Recognition of a LexA DNA-binding domain by a nanobody

The surface covered by the binder lay across two helical stretches and their neighbouring loops, where aromatic rings sat among charged and polar side chains. It belonged to a LexA repressor DNA-binding domain-containing protein from Chloroflexota. The binder was a nanobody with three recognition loops, CDR1 to CDR3, numbered here sequentially along its chain. All structures were computed, as was every judgement of whether a mutation raised, lowered or preserved binding; nothing was measured.

Target sequence: MSDDNPKNRDRVFEFIVEYKREHDGTAPSIKEIAQSCFLSKSTVKHHLFMLEREKRIRVVGRRAIEVIGGSWDMPDDEG

Starting design: QVQLQESGGGLVQAGGSLRLSCTVSGRTSSNLVLGWFRQAAGKGREFVAAMNMLVGITYHTDSVKGRFTISKDSAKNTMYLQMNSLKPEDTAVYYCAHLPGGGIPDGDGGYYNWGQGTQVTVSS

Here is the predicted structure of the unmutated complex.
Amino acid sequence: MSDDNPKNRDRVFEFIVEYKREHDGTAPSIKEIAQSCFLSKSTVKHHLFMLEREKRIRVVGRRAIEVIGGSWDMPDDEG
Amino acid sequence: QVQLQESGGGLVQAGGSLRLSCTVSGRTSSNLVLGWFRQAAGKGREFVAAMNMLVGITYHTDSVKGRFTISKDSAKNTMYLQMNSLKPEDTAVYYCAHLPGGGIPDGDGGYYNWGQGTQVTVSS
């Protein structure tokens, strides 16, 4: 099983975005990402590192991850 | 709280296909993880596949990878297991389960919201 394929990295990113939407901008922990994406914690850490290198996120704290670019922390849920 | 109802089991020839359904009712969570398990006669329950219902991320055990596909219909609160290329060794009672802690299915057998099960029988 290849845990580091690009599909898993996109899935981790999607989970972070949707989790933040459901939790008032609070990011999921590494444990929550691992459990919800069916990955090991070490694999999650690798994907977070790569996402940050790719400038899709910025990790600012344990439960504080900024989504960079055309995505907002609070997209159009006031519609 | 979460209630689960399986359906779609039956008798099928080897090489055939079936689609199982698991309809979820009761309290729904934004981070709901559901799984499919199966139990052959005289054996313990074994993990088959799981899905995070929030984002649709899935995981399959190696024995069914490529043959079984898990999917969902969020409007109906329903998870599906499409089983293709069925073999006699797939014969079992299939259960839907709620996995309240989620997790990688390789080391935790602590699952506690189960459906009643649906029989799948694959004849040779």
């Amino acid at each position: 099983m290849s845990d580091d394929n690009p599909k898993n990295r996109d899935r981790v990113f999607e989970f972070i975005v949707e989790y933040k939407r459901e939790h008032d901008g609070t990011a999921p922990s590494i444990k929550e990402i691992a459990q919800s994406c069916f990955l090991s914690k070490s694999t999650v850490k690798h994907h977070l590192f790569m996402l940050e290198r790719e400038k899709r996120i910025r990790v600012v704290g344990r439960r504080a991850i900024e989504v960079i670019g055309g995505s907002w922390d609070m997209p159009d849920d006031e519609g | 709280q979460v209630q689960l109802q399986e359906s779609g089991g039956g008798l099928v020839q080897a090489g055939g296909s079936l689609r199982l359904s698991c309809t979820v009712s009761g309290r729904t969570s934004s981070n709901l993880v559901l799984g499919w398990f199966r139990q052959a006669a005289g054996k313990g329950r074994e993990f088959v596949a799981a899905m995070n219902m929030l984002v649709g991320i899935t995981y399959h055990t190696d024995s069914v990878k490529g043959r079984f596909t898990i999917s969902k219909d969020s409007a109906k609160n329903t998870m599906y297991l499409q089983m293709n290329s069925l073999k006699p060794e797939d014969t079992a009672v299939y259960y839907c389960a709620h996995l309240p802690g989620g997790g990688i299915p390789d080391g935790d057998g602590g699952y506690y919201n189960w459906g009643q099960g649906t029989q799948v029988t694959v004849s040779s």

The starting design had no reliably modelled position on the target. All mutations were in the binder, and each variant was built from and compared with the best design so far.

1. Introducing asparagine 31 to glutamine in CDR1 and valine 55 to leucine in CDR2 lowered predicted binding. Each mutation added a carbon while keeping the side chain's character. Neither design docked reliably, so contacts could not explain the decline.

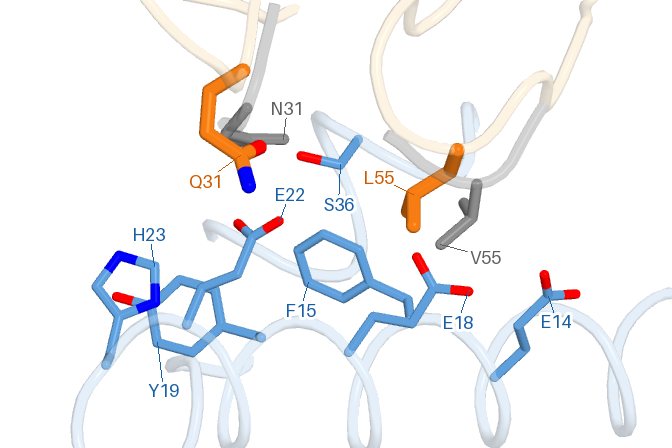
Asparagine 31 to glutamine and valine 55 to leucine near the target's Glu14, Phe15, Glu18 and Tyr19, with old side chains gray, new ones orange and target residues blue. In every panel, a dashed line is a polar contact in that particular model; the discussion ignores those that don't recur across predictions.

2. The thing to know about aspartate 106 to glutamate and glycine 109 to serine, both in CDR3, was that they left the modelled interaction about the same. One lengthened an acid and the other added a small polar group. The pose remained uncertain, and the pair was not kept.

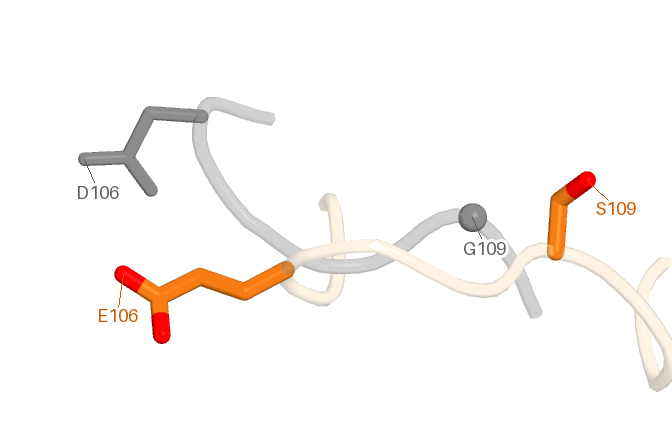
Aspartate 106 to glutamate and glycine 109 to serine, the old binder overlaid on the new pose, with no target residue close enough to draw.

3. The binder bearing asparagine 31 to lysine in CDR1 and methionine 51 to tyrosine in CDR2 was predicted to engage the target less tightly than the starting design. It gained a positive charge and a ring, but had no dependable pose from which to read their effects.

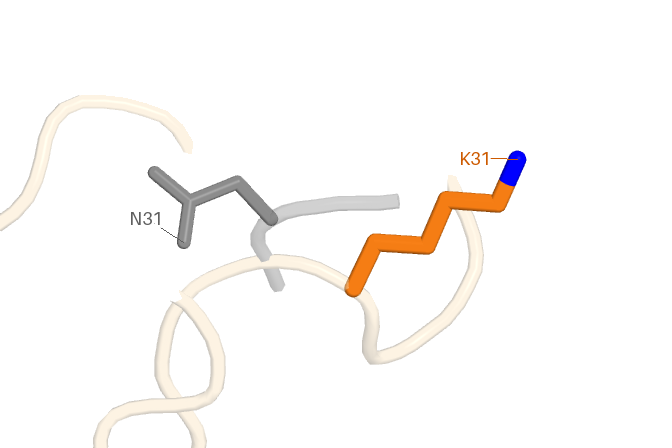
Asparagine 31 to lysine, the old binder overlaid on the new pose, with no target residue close enough to draw.

4. With valine 33 to threonine in CDR1 and proline 100 to leucine in CDR3, predicted binding was better, and both were carried forward. A credible pose emerged, with Thr33 against the target's Phe38, while Leu100 made no lasting contact. Removing proline may have freed the CDR3 backbone, but neither mutation was tested alone.

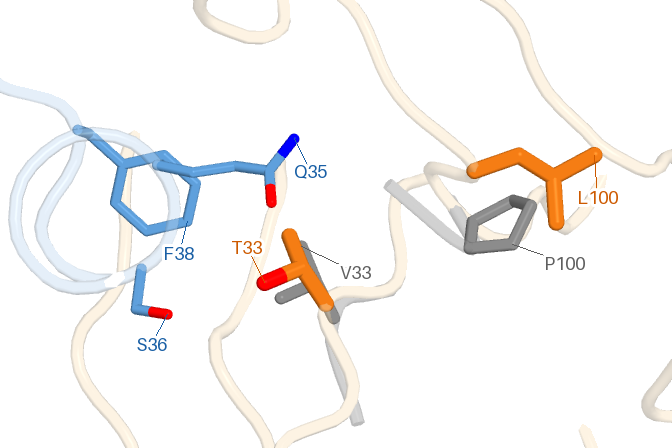
Valine 33 to threonine and proline 100 to leucine beside the target's Gln35, Ser36 and Phe38.

5. Introducing threonine 33 to isoleucine and, in CDR2, isoleucine 57 to serine reduced computed binding. Ile33 reached the target's Ser36 as well as Phe38. Ser57 still touched the target's Cys37 and Phe38 and hydrogen-bonded to the Cys37 backbone, but lost isoleucine's contact with Arg11. Elsewhere, the binder's Ser30 and Asn52 gained hydrogen bonds, while its Leu54 left the target's Phe15 and Tyr19. The new bonds apparently did not repay the lost packing.

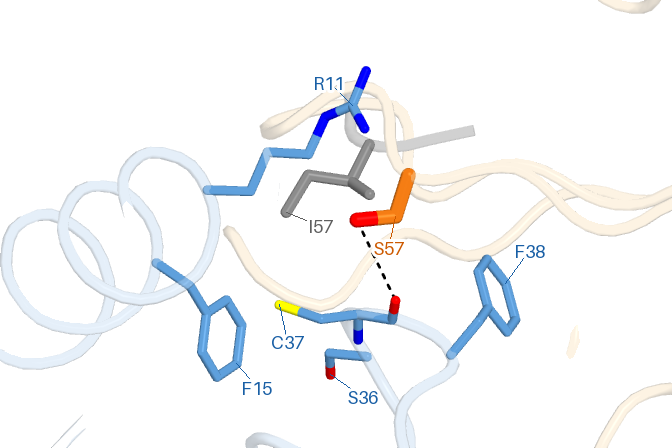
Isoleucine 57 to serine among the target's Arg11, Cys37 and Phe38.

6. Leucine 99 to lysine and proline 105 to serine, both in CDR3, greatly weakened the predicted interaction. Leu99 had rested on the target's Gln35 and Pro105 on its Phe38. With a charge and a hydroxyl in place of these nonpolar surfaces, no reliable pose remained.

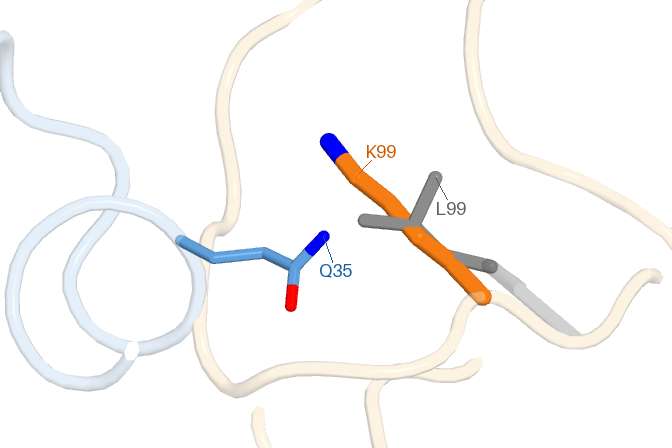
Leucine 99 to lysine by the target's Gln35, overlaid on the earlier pose.

7. The binder bearing isoleucine 57 to valine was expected to hold the target less tightly than the best design so far. Ile57 had spanned the target's Arg11, Cys37 and Phe38, and removing one carbon left the pose uncertain. Isoleucine's full reach seemed to matter here.

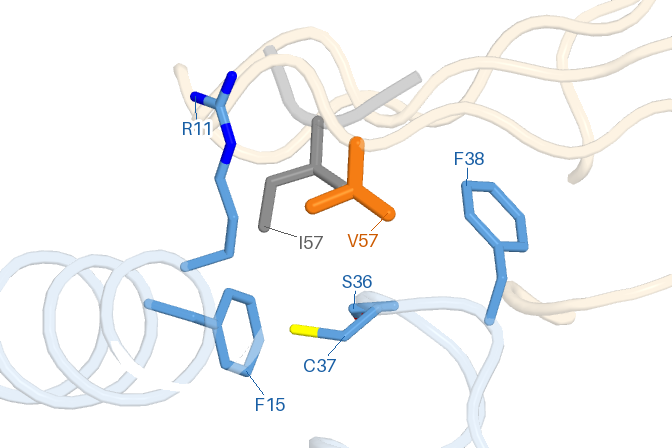
Isoleucine 57 to valine beside the target's Arg11, Cys37 and Phe38.

8. For asparagine 52 to aspartate in CDR2 and isoleucine 104 to serine in CDR3, the prediction was far worse. Asn52 had touched and hydrogen-bonded to the target's Ser36, while Ile104 had lain against its Phe38 and Leu39. The variant no longer docked convincingly, perhaps because aspartate lacked the amide's hydrogen-bond donor or because serine offered little nonpolar surface.

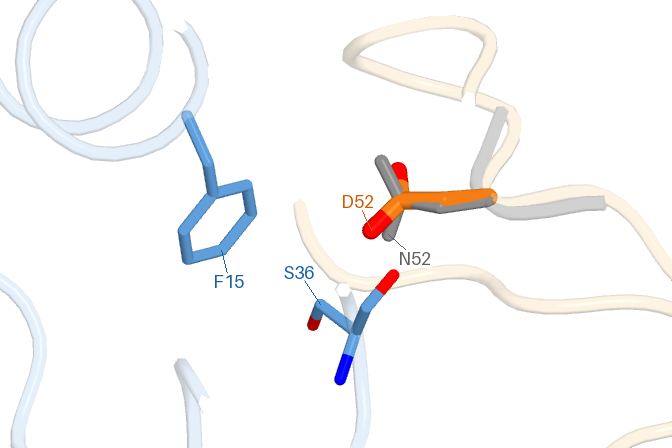
Asparagine 52 to aspartate near the target's Phe15 and Ser36, overlaid on the earlier pose.

9. Introducing glycine 101 to alanine in CDR3 lowered modelled binding. Gly101 had only grazed the target's Gln35, yet the variant had no secure pose. So faint a contact did not explain the loss.

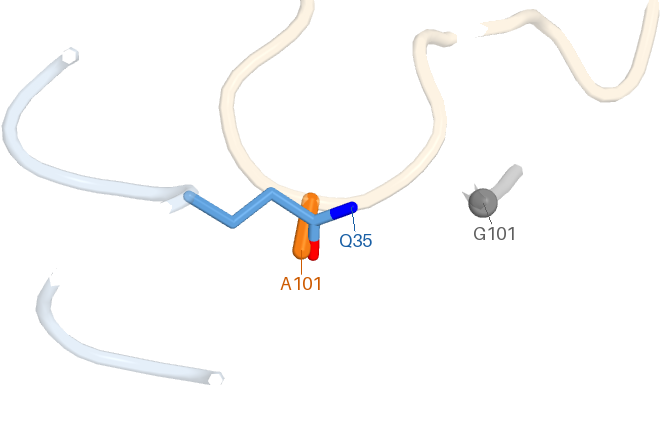
Glycine 101 to alanine by the target's Gln35, overlaid on the earlier pose.

10. Leucine 54 to proline in CDR2 and isoleucine 104 to valine together weakened the computed interaction severely. Leu54 had covered the target's Phe15, Glu18 and Tyr19, and Ile104 its Phe38 and Leu39. Both replacements were smaller, and proline also constrained the backbone; either could have contributed to the loss of a defined pose.

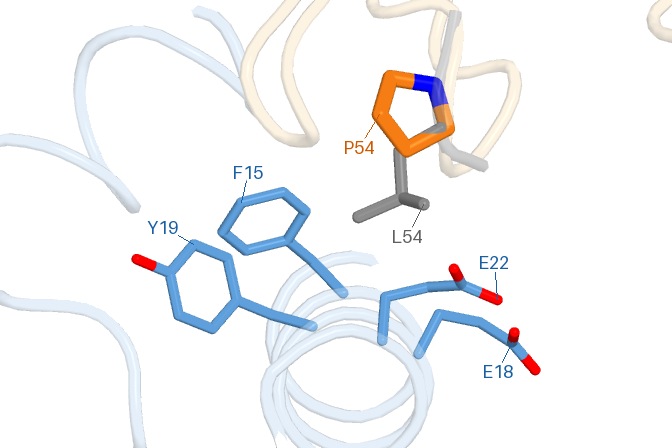
Leucine 54 to proline near the target's Phe15, Glu18 and Tyr19, overlaid on the earlier pose.

11. The binder bearing serine 30 to glycine in CDR1 and glycine 109 to serine was predicted to bind more tightly, and became the best design so far. Ser30 had leaned on the target's Glu22, whereas Gly30 merely brushed Glu22 and His23. Position 109 had no regular contact before or after, so the contacts left the gain unexplained.

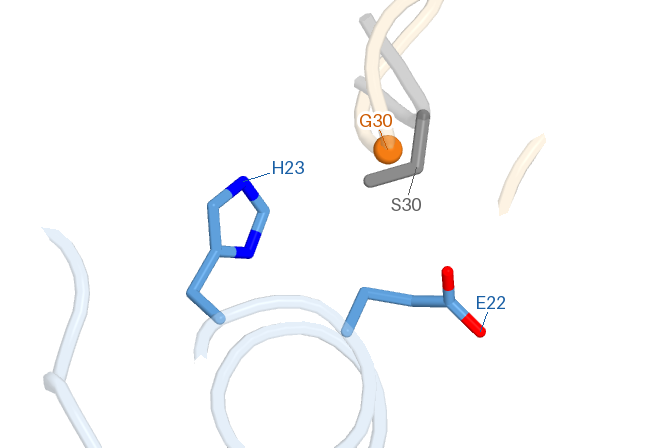
Serine 30 to glycine beside the target's Glu22 and His23.

12. With leucine 54 to isoleucine and isoleucine 104 to leucine, predicted binding was far worse. Leu54 had met the target's Phe15, Glu18 and Tyr19, and Ile104 its Phe38. Only side-chain branching changed, yet the pose became unreliable, suggesting that shape mattered beyond hydrophobicity at one or both positions.

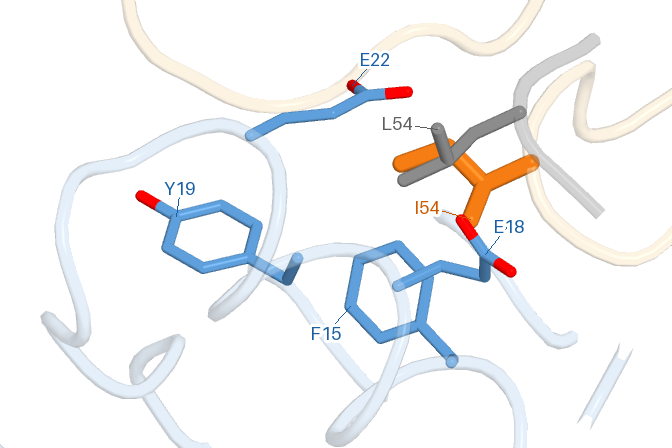
Leucine 54 to isoleucine near the target's Phe15, Glu18 and Tyr19.

13. Introducing tyrosine 112 to glutamate in CDR3 raised predicted binding, and the mutation was kept. Neither side chain touched the target consistently, but the backbone of the binder's Gly103 gained a hydrogen bond to the target's Gln35. The benefit was probably indirect, perhaps through the way the loop settled.

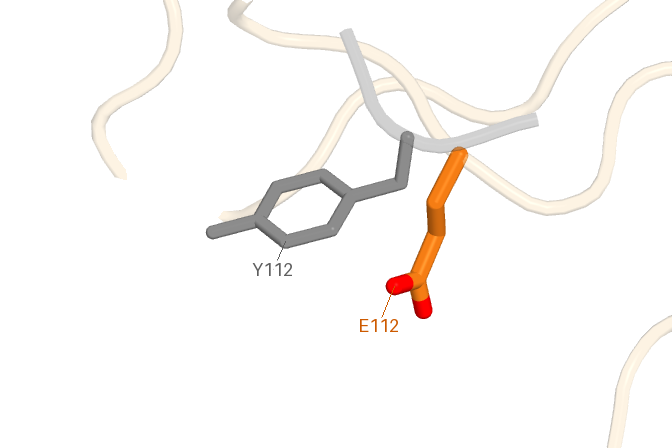
Tyrosine 112 to glutamate, with no target residue close enough to draw.

14. Methionine 51 to tyrosine and isoleucine 57 to phenylalanine sharply weakened the modelled interaction. Met51 had just reached the target's Phe38, and Ile57 had fitted against Arg11, Cys37 and Phe38. The variant could not be placed with confidence, possibly because rigid rings crowded this region.

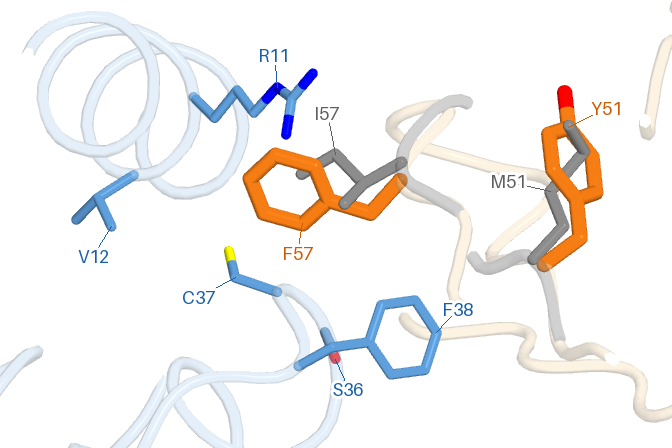
Methionine 51 to tyrosine and isoleucine 57 to phenylalanine near the target's Arg11, Cys37 and Phe38, overlaid on the earlier pose.

15. The binder bearing leucine 100 to proline and glycine 102 to tyrosine in CDR3 was expected to engage the target far less tightly. By this stage the Leu100 backbone hydrogen-bonded to the target's Gln35, which Gly102 touched lightly. No trustworthy pose survived. Proline's lack of a backbone NH, or tyrosine's bulk, may have disrupted this close approach.

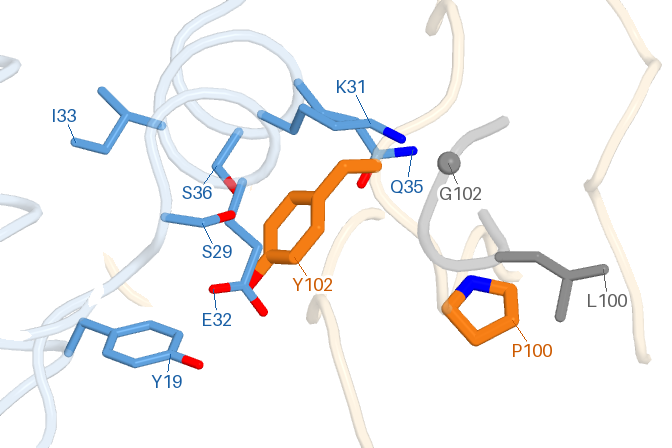
Leucine 100 to proline and glycine 102 to tyrosine near the target's Glu32, Gln35 and Ser36, overlaid on the earlier pose.

16. For serine 29 to proline in CDR1 and glycine 101 to proline, the computed outcome was better, and both were retained. Position 29 still had no stable contact, and position 101 still only skimmed the target's Gln35. Proline may have stiffened one or both loops in a useful shape, as alanine at 101 would not have done, but the contacts offered no explanation.

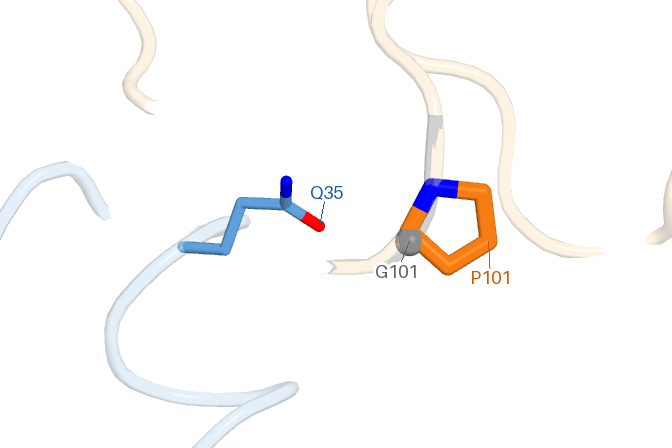
Glycine 101 to proline beside the target's Gln35.

17. Introducing alanine 50 to phenylalanine in CDR2 and glycine 103 to lysine in CDR3 cut predicted binding steeply. Position 50 still met the target's Phe38, and position 103 kept its backbone hydrogen bond to Gln35, to which the binder's Gly102 added another. However, the binder's Thr33 and Ile57 both lost contact with Phe38, suggesting that the new ring had pushed them away from it.

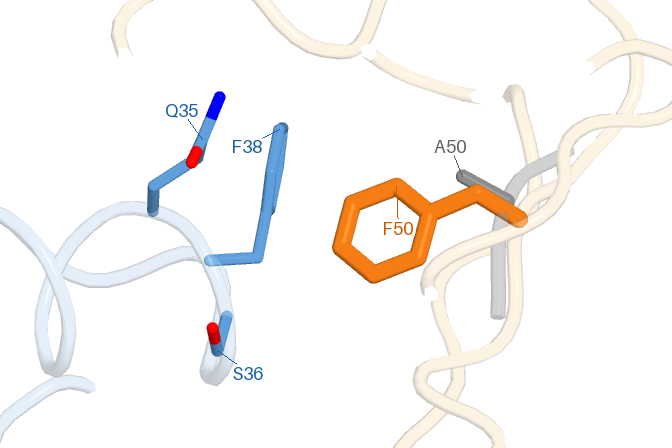
Alanine 50 to phenylalanine near the target's Gln35, Ser36 and Phe38.

18. Leucine 100 to valine and glycine 102 to alanine left the predicted interaction essentially unchanged and were not adopted. Val100 kept the backbone hydrogen bond to the target's Gln35, and Ala102 touched that residue as lightly as glycine had. A contact made through the main chain could plausibly tolerate such modest changes.

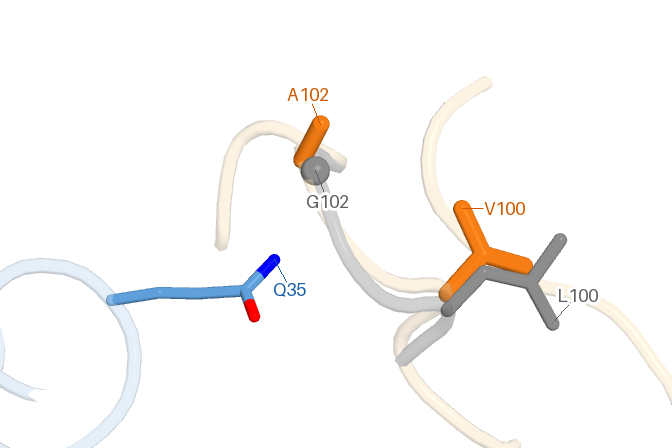
Leucine 100 to valine and glycine 102 to alanine beside the target's Gln35.

19. The binder bearing asparagine 31 to alanine and, in CDR2, tyrosine 59 to histidine was modelled to bind far less tightly. Asn31 had packed against the target's Phe15 and Tyr19 and hydrogen-bonded to Ser36; alanine kept only the Tyr19 contact. His59 met the target's Phe38 as tyrosine had. The visible losses pointed to position 31, although the smaller ring at 59 may have contributed.

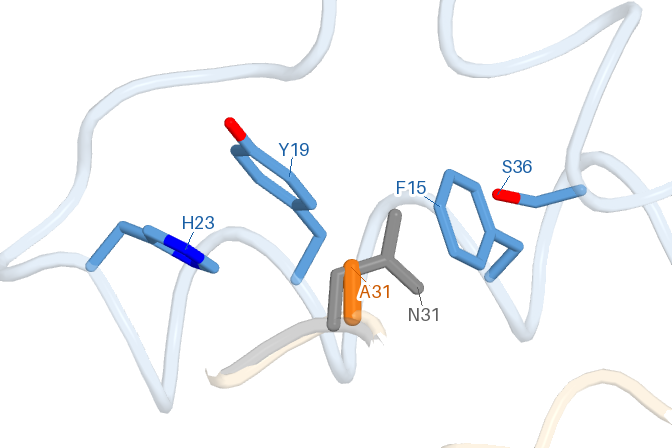
Asparagine 31 to alanine among the target's Phe15, Tyr19 and Ser36.

The best design overall was variant 16, which carried Pro29, Gly30, Thr33, Leu100, Pro101, Ser109 and Glu112. It had a confidently modelled interface and far better predicted binding than the starting design.

Final design: QVQLQESGGGLVQAGGSLRLSCTVSGRTPGNLTLGWFRQAAGKGREFVAAMNMLVGITYHTDSVKGRFTISKDSAKNTMYLQMNSLKPEDTAVYYCAHLLPGGIPDGDSGYENWGQGTQVTVSS

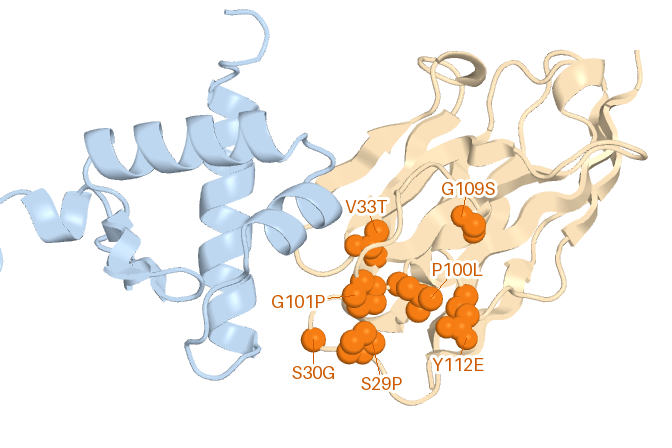
The final complex, with the target pale blue, the binder pale orange and the side chains that differ from the start as orange spheres.

The predictions favored a close fit around the target's Phe38, supplied by the binder's Thr33, Ala50, Ile57, Tyr59 and Pro105. A small side chain appeared to suit position 50, and isoleucine position 57, where it also reached the target's Arg11 and Cys37. On the helix bearing the target's Phe15, Glu18 and Tyr19, the preferred design placed aliphatic Leu54 and Val55. It met the target's Ser36 with the neutral amides of Asn31 and Asn52, and its Gln35 with nonpolar Leu99 and backbone hydrogen bonds from positions 100 and 103. Away from these contacts, the predictions favored glutamate over tyrosine at 112, and the proline pair at 29 and 101.

They argued against shortening Ile57, adding rings at 50, 51, 57 or 102, restoring proline at 100, replacing Asn31, Leu54 or Ile104, and trading nonpolar packing for polar or charged groups. Most of these changes were tested in pairs, so the warnings applied more firmly to the combinations than to any single mutation.